The target is a chloride intracellular channel protein from Blattodea.

Target sequence: MGACLECQSVHFLSKIKSLQFQSQLVCLENPPLEFSDAGFQHLPALLHSDGSGGTDRDVLNEIESKYPGGILNPDSKDLGLAENVTKNVYPLFCEYMQNTDISRVLGALQALDNYLSNRESNFLLGSEISLLDCIVLPQLHEIRVVMERVKDTPVPDGLRKLWMYLFHGYQKTLKSTCPNDMEICLAWTQKLGLPASIIKMPEWLPQEHHGTYHSFNIPNLAICPARCPRREQEEELIK

Starting nanobody, numbered sequentially like the target: EVQLVESGGGLVQAGGSLRLSCVASGIELSDSTLAWYRQPPGNERDWVATIFGETRFRADSVKGRFTVSRDNAKNTLYLQMNSLEPEDTATYYCWDTENEIWGQGTLVTVSS

Folding the sequences together gives this model.
Amino acid sequence: MGACLECQSVHFLSKIKSLQFQSQLVCLENPPLEFSDAGFQHLPALLHSDGSGGTDRDVLNEIESKYPGGILNPDSKDLGLAENVTKNVYPLFCEYMQNTDISRVLGALQALDNYLSNRESNFLLGSEISLLDCIVLPQLHEIRVVMERVKDTPVPDGLRKLWMYLFHGYQKTLKSTCPNDMEICLAWTQKLGLPASIIKMPEWLPQEHHGTYHSFNIPNLAICPARCPRREQEEELIK
Amino acid sequence: EVQLVESGGGLVQAGGSLRLSCVASGIELSDSTLAWYRQPPGNERDWVATIFGETRFRADSVKGRFTVSRDNAKNTLYLQMNSLEPEDTATYYCWDTENEIWGQGTLVTVSS
Repeated sequence: MGACLECQSVHFLSKIKSLQFQSQLVCLENPPLEFSDAGFQHLPALLHSDGSGGTDRDVLNEIESKYPGGILNPDSKDLGLAENVTKNVYPLFCEYMQNTDISRVLGALQALDNYLSNRESNFLLGSEISLLDCIVLPQLHEIRVVMERVKDTPVPDGLRKLWMYLFHGYQKTLKSTCPNDMEICLAWTQKLGLPASIIKMPEWLPQEHHGTYHSFNIPNLAICPARCPRREQEEELIK
Repeated sequence: EVQLVESGGGLVQAGGSLRLSCVASGIELSDSTLAWYRQPPGNERDWVATIFGETRFRADSVKGRFTVSRDNAKNTLYLQMNSLEPEDTATYYCWDTENEIWGQGTLVTVSS
């Protein structure tokens, strides 16, 4: 489960569908016999009691097809647009992690925020969580953690709908699937060949808690804009 | 249709200053992520600066010398360039990240 986004997506979808499952940590250099006998070489992996199963993205599709419920997959028009505005977010974040040019990842986050703003739904395809959300929400959690902790550049507060989207995911069990901040950041600093000392935990957090801390907070501006009750209300109505 | 038009380029002595403008049409600058890039002669385009809301991002090579800003009433993005050096010589481009639209560019030449 650590910093594997695909494993987190599987875990998240499984919790959304209220599935009963057994998780097993696998070392690919010395895998369990069931893993080898099924011919698996990658993670995540799913093995049913009848011996059928799959790995990688196939696991998500297998769960979606075999265990209905919780997923609304509207007509191709909405799905295509949602996939288009989300497909490049994580790749562009990875580019940003390897250089200093924030423009493309910020543009991708803005486009996703605009998509969410143009719909009055909590999730990408409607008011109910879908398979695409189970892929995208773990990515956004990692992004919000790493941009703040490793790049010292938090995802901007002004992306209100994107932050609210992440908040709704946290309310839908995303939290229980998330690695802690240090786990995520250490995986990234190792990947980049950077010292762990660059990781910036909150100043108020005692050092003995750095290894267990999770960032689940969202900016106050995203949830509850700066209060100006009369002016805020009149502005909206004019108006 | 989104259009970006740069202006303000020219010839300037090293140590001098110049202000570039990028007038946008077809988008609202207040809701957009816009950036400046530059292409030195015979080289690839390099990122210079990005603005999102009130937040400004700059490449290390121009830190302390260049400032990106905008005027939402005029729908115009600015790049204030101070303490110019010959290596700042390039064609400067305005970029709209969402629509992936480049302007035509404005040439800045810094003489020693």

All structures and outcomes here are computed rather than measured, with each change in binding reflecting how a structure prediction rates the variant's interface.

## Trial 1: Phe57Trp

Calculations indicate that Phe57Trp, in the binder's CDR2, is neutral toward complex formation. Phe57 rests against the target's Ile102, Leu106 and Thr153. The larger indole keeps all three and reaches target Pro156, while binder Trp47 gains a hydrogen bond to target Asp101 and binder Thr50 meets target Ile102. The site apparently has room for a bigger ring, but the added contacts bring no clear benefit. The starting design remains the reference.

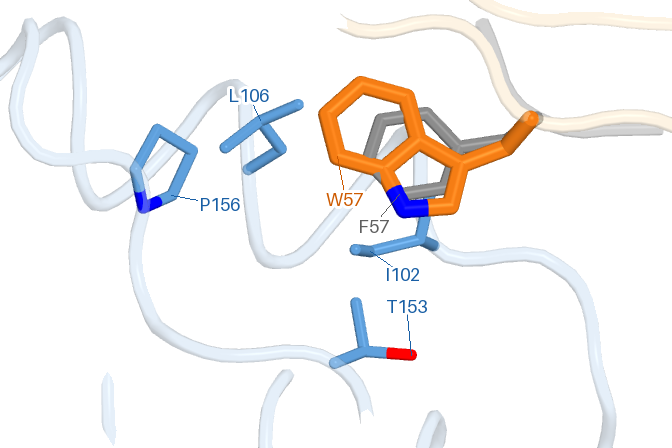
Phe57Trp near target Ile102, Leu106, Thr153 and Pro156, with the old side chain gray, the new one orange and target residues blue. Dashes in these pictures mark polar contacts in a single prediction; the discussion ignores those that don't recur across predictions.

## Trial 2: Phe52Tyr

On a first look, Phe52Tyr is predicted to hurt binding severely. In the reference, this CDR2 ring lies against target Leu106, Gln110, Pro156 and Leu159, a mostly nonpolar patch. The variant cannot be placed on the target with confidence, so its contacts are unknown. A hydroxyl may be hard to accommodate as the ring sits in this particular design. The substitution is dropped.

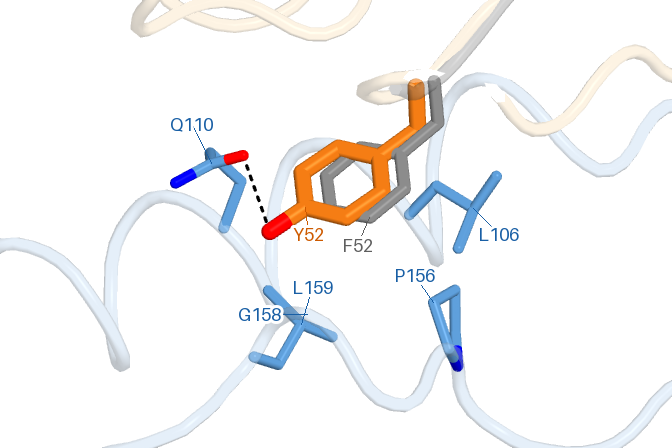
Phe52Tyr with target Leu106, Gln110, Pro156, Gly158 and Leu159.

## Trial 3: Thr50Ile, Phe57Arg, Thr97Val and Glu98Tyr

Together, Thr50Ile and Phe57Arg in CDR2 and Thr97Val and Glu98Tyr in CDR3 make for a much weaker predicted binder. In the reference, both threonines touch target Ser103, and Thr50 hydrogen-bonds to it. Glu98 only grazes target Gln110, Ala111 and Asn114.

The variant has no reliable pose. Isoleucine removes the hydrogen-bonding hydroxyl at 50, and arginine brings charge to the largely nonpolar site of Phe57. Either could contribute, but the four effects cannot be separated, and none of the substitutions is kept.

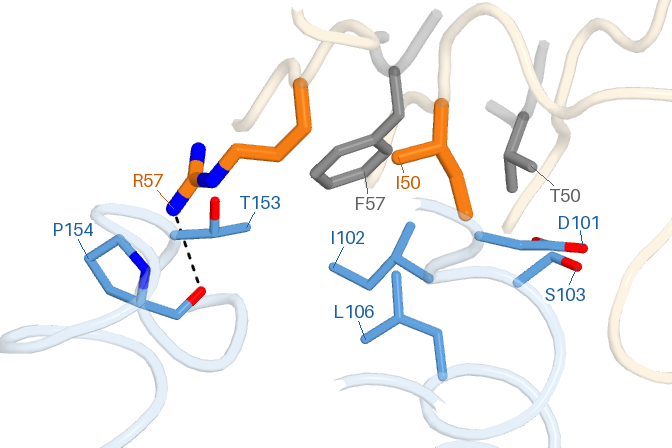
Phe57Arg and Thr50Ile with target Asp101, Ile102, Ser103, Leu106, Thr153 and Pro154.

## Trial 4: Thr50Gly

Thr50Gly is expected to lower affinity sharply. Glycine can supply neither the side-chain hydrogen bond nor the packing that Thr50 offers target Ser103, and it makes the backbone more flexible. No dependable complex emerges, which suggests that this small polar contact helps to seat the binder. Thr50 stays.

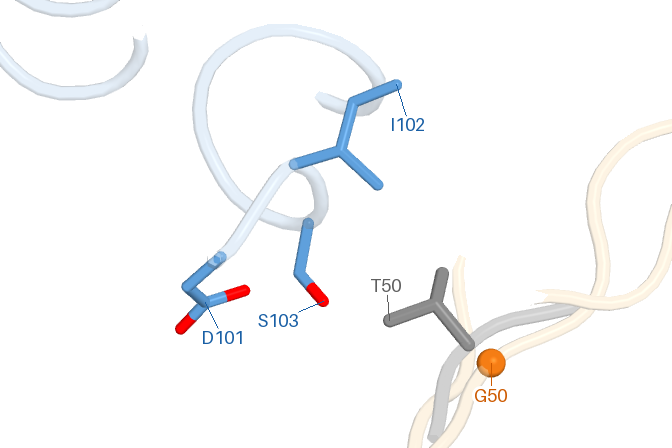
Thr50Gly laid onto the reference pose, with target Asp101, Ile102 and Ser103.

## Trial 5: Thr33Val

The binder's CDR1 is changed by Thr33Val, and a large enhancement of predicted binding follows. Thr33 touches only target Leu106. Val33 also packs against Gly107 and Gln110 on the same target helix, and its backbone forms a hydrogen bond to Gln110.

Valine has nearly the shape of threonine, with a methyl replacing the hydroxyl. The nonpolar group probably settles more readily beside the leucine and the flat surface left by the glycine, bringing the backbone into bonding range. This variant becomes the reference.

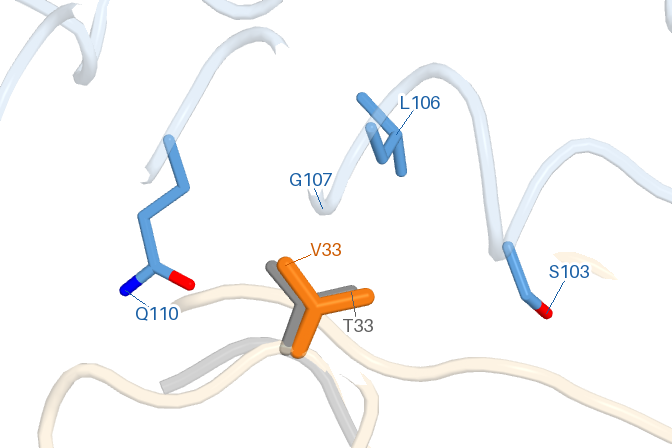
Thr33Val with target Ser103, Leu106, Gly107 and Gln110.

## Trial 6: Ser30Glu

By calculation, Ser30Glu neither favors nor disfavors the complex appreciably. Neither side chain at this CDR1 position makes a lasting contact with the target, so the new charge presumably stays in solvent. The reference keeps serine.

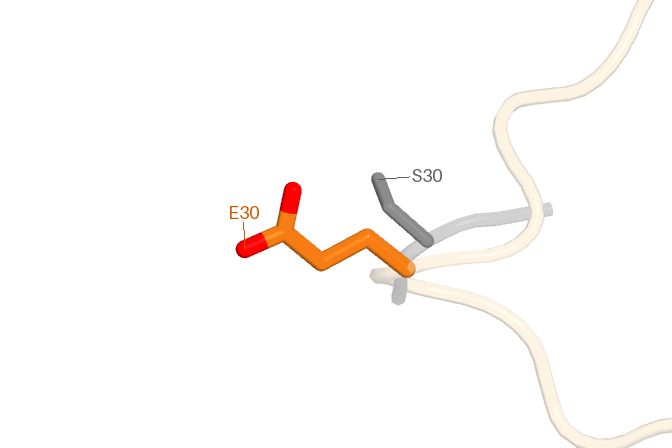
Ser30Glu with the old binder laid onto the new pose and no target residue close enough to be drawn.

## Trial 7: Phe57Tyr

Phe57Tyr seems, in the prediction, to help binding. Tyrosine covers the same target residues as phenylalanine: Ile102, Leu106 and Thr153. Elsewhere, binder Trp95 loses a contact it has with target Ser103 in the reference. The hydroxyl may suit a partly exposed edge of the patch, but it forms no identified hydrogen bond, and the contacts do not explain the gain. Tyr57 joins Val33 in the reference.

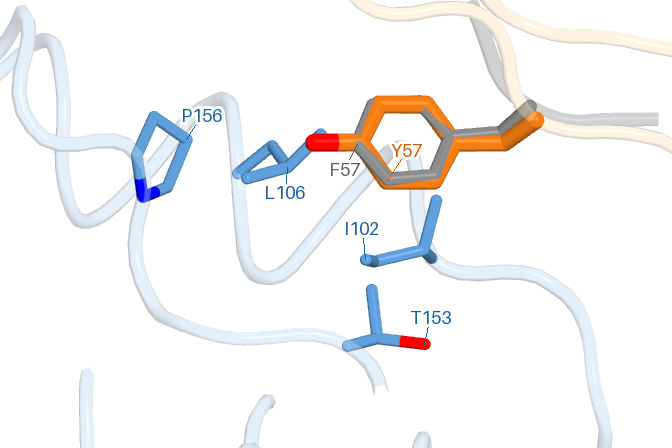
Phe57Tyr with target Ile102, Leu106, Thr153 and Pro156.

## Trial 8: Thr50Pro

Against the target, Thr50Pro makes for a far poorer predicted binder. Like glycine, proline has no hydroxyl to offer target Ser103, and its ring may also distort the binder's strand. Once again the complex cannot be modelled confidently. Flexible and rigid replacements both fare badly, pointing to a need for the threonine side chain itself. Thr50 is retained.

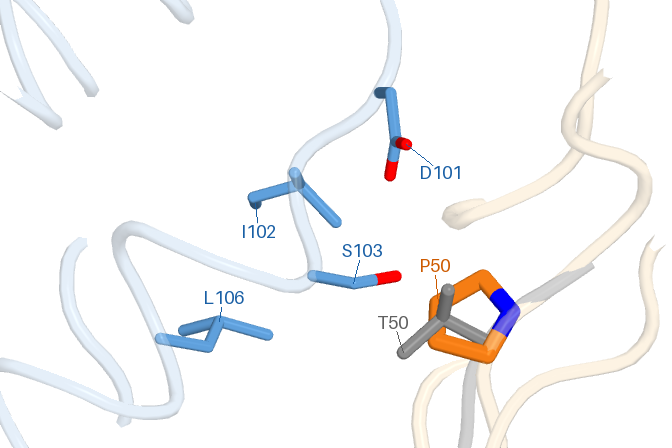
Thr50Pro laid onto the reference pose, with target Asp101, Ile102, Ser103 and Leu106.

## Trial 9: Phe52Tyr with Val33 and Tyr57 present

Phe52Tyr is now expected to leave affinity essentially intact. In this reference, Phe52 touches target Gln110, Pro156 and Leu159, but no longer Leu106. Tyr52 keeps the proline and leucine contacts and gives up Gln110, while binder Trp95 returns to target Ser103.

The contrast with trial 2 shows that the hydroxyl's cost depends on the rest of the binder. With Val33 and Tyr57 in place, the interface may rely less on this ring. Phe52 stays.

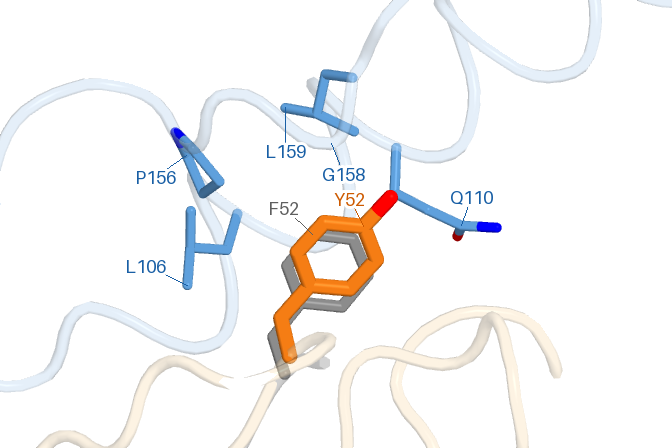
Phe52Tyr with target Leu106, Gln110, Pro156, Gly158 and Leu159.

## Trial 10: Tyr57Asp

The binder is changed by Tyr57Asp, with no net effect on computed binding. The ring's packing against target Ile102, Leu106 and Thr153 gives way to glancing contacts with target Tyr96, Thr100, Ile102 and Thr153. The pose shifts, with binder Thr50 meeting target Ile102 and binder Thr97 leaving target Ser103. This rearrangement may offset the missing ring, so the result is little evidence that the patch welcomes a charge. The reference keeps Tyr57.

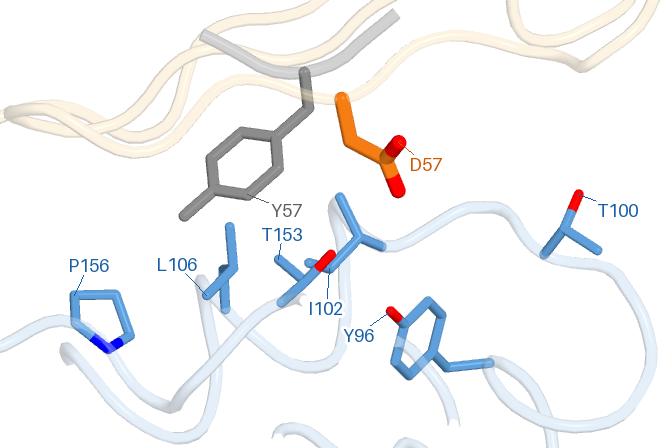
Tyr57Asp with target Tyr96, Thr100, Ile102, Leu106, Thr153 and Pro156.

## Trial 11: Tyr57Thr

Calculations indicate that Tyr57Thr strongly disfavors complex formation. Of the ring's three target partners, threonine reaches only Ile102. As with aspartate, binder Thr50 gains target Ile102 and binder Thr97 loses target Ser103, and here binder Phe52 also parts from target Gln110.

Lost packing is a plausible cause, but size alone cannot account for it, since aspartate is tolerated. That variant's shifted pose may provide compensation that this one lacks. The substitution is set aside.

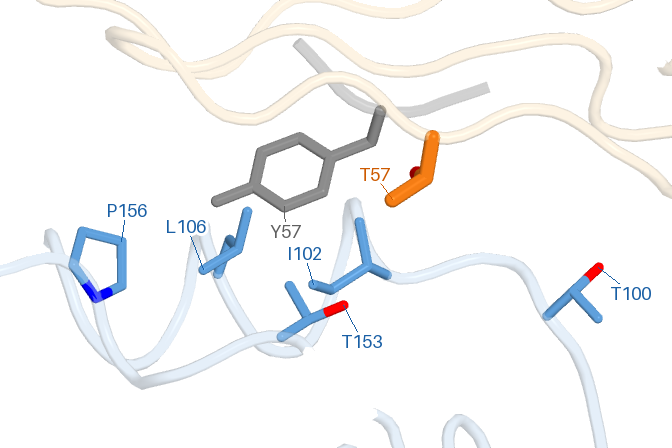
Tyr57Thr with target Thr100, Ile102, Leu106, Thr153 and Pro156.

## Trial 12: Phe52Ser

Phe52Ser appears binding-neutral in the prediction. The ring's packing against target Gln110, Pro156 and Leu159 disappears, and serine merely brushes target Leu106, Gln110 and Pro156. Binder Asp31 moves its backbone hydrogen bond from target Gln110 to Asn114, and binder Trp47 loses its bond to target Asp101. As in trial 9, position 52 seems to bear little load once Val33 and Tyr57 are present. The reference is unchanged.

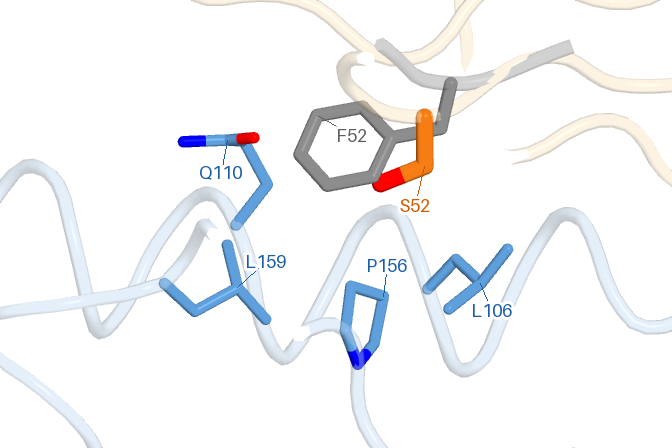
Phe52Ser with target Leu106, Gln110, Pro156 and Leu159.

## Trial 13: Trp95Leu

Trp95Leu, in CDR3, makes for a weaker predicted binder. Neither Trp95 in the reference nor its replacement touches the target consistently. Binder Glu98 gains packing against target Ala111 and a hydrogen bond to target Asn114, while binder Trp47 loses its bond to target Asp101. These changes do not clearly explain the decline, though the bulky indole may support neighboring binder residues. Trp95 is kept.

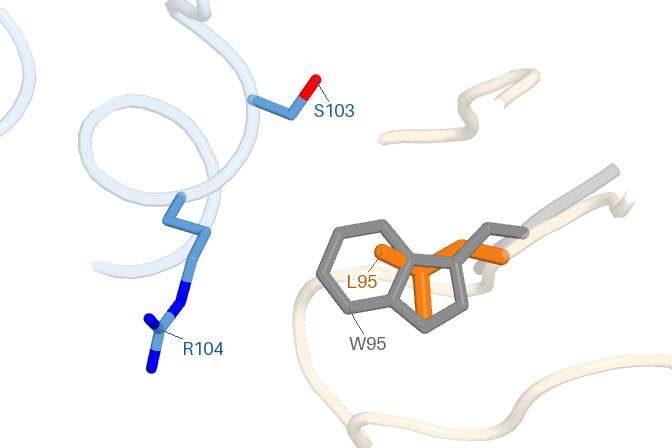
Trp95Leu with target Ser103 and Arg104.

## Trial 14: Ser32Asn, Gly53Gln, Arg56Ile and Glu98Leu

In combination, Ser32Asn, Gly53Gln, Arg56Ile and Glu98Leu are expected to raise affinity. In CDR1, Asn32 skims target Gln110 just as serine does. In CDR2, Gln53 reaches target Gly158 where glycine has no steady partner, and position 56 stays out of regular contact. In CDR3, Leu98 trades glutamate's faint touch on target Asn114 for packing against target Ala111, a natural nonpolar pairing. Binder Tyr37 also gains a hydrogen bond to target Ser103, and binder Trp95 packs against that serine.

The benefit may come from extending the interface at its edges, but no single substitution can be credited. All four are carried forward.

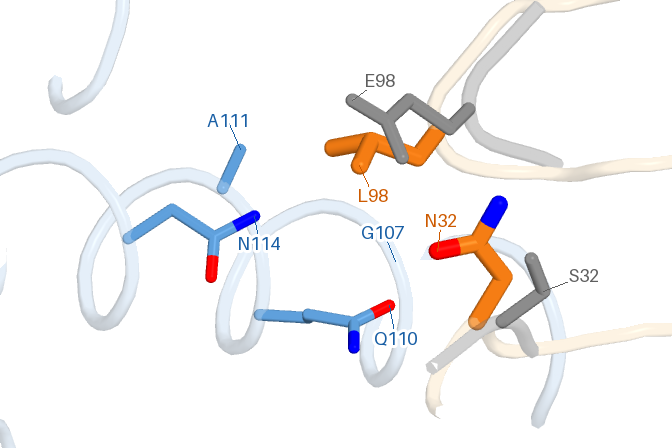
Glu98Leu and Ser32Asn with target Gly107, Gln110, Ala111 and Asn114.

## The resulting design

The best design overall is that of trial 14, carrying Ser32Asn, Thr33Val, Gly53Gln, Arg56Ile, Phe57Tyr and Glu98Leu. Its interface is modelled confidently, and its predicted binding is far better than that of the start.

Final sequence: EVQLVESGGGLVQAGGSLRLSCVASGIELSDNVLAWYRQPPGNERDWVATIFQETIYRADSVKGRFTVSRDNAKNTLYLQMNSLEPEDTATYYCWDTLNEIWGQGTLVTVSS

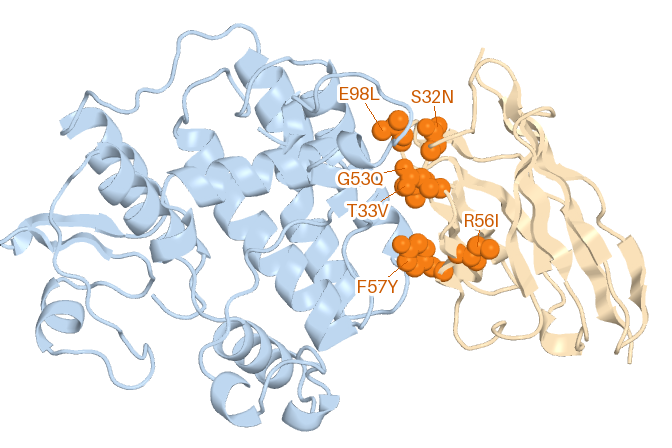
The whole final complex, with the target pale blue, the binder pale orange and side chains that differ from the start as orange spheres.

## What the target asks of a binder

The predictions favor a binder that follows the target helix from Ile102 to Asn114 and reaches the adjoining loops. Target Asp101 and Ser103 form a polar anchor, hydrogen-bonded by framework Tyr37 and Trp47, with binder Thr50 also bonding to Ser103. Further along, target Leu106, Gly107 and Gln110 suit a compact nonpolar side chain at binder position 33, where valine gives the largest predicted gain from a single substitution.

An aromatic ring at binder position 57 covers target Ile102, Leu106 and Thr153, with tyrosine preferred. Binder Phe52 covers target Pro156 and Leu159 but becomes replaceable once Val33 and Tyr57 are present. Binder Trp95 is worth keeping, and ends up against target Ser103 and Arg104. Gln53 and Leu98 add peripheral packing, though they are supported only as part of a group.

The predictions argue against glycine or proline at binder position 50, threonine at 57, leucine at 95, and tyrosine at 52 in the starting design.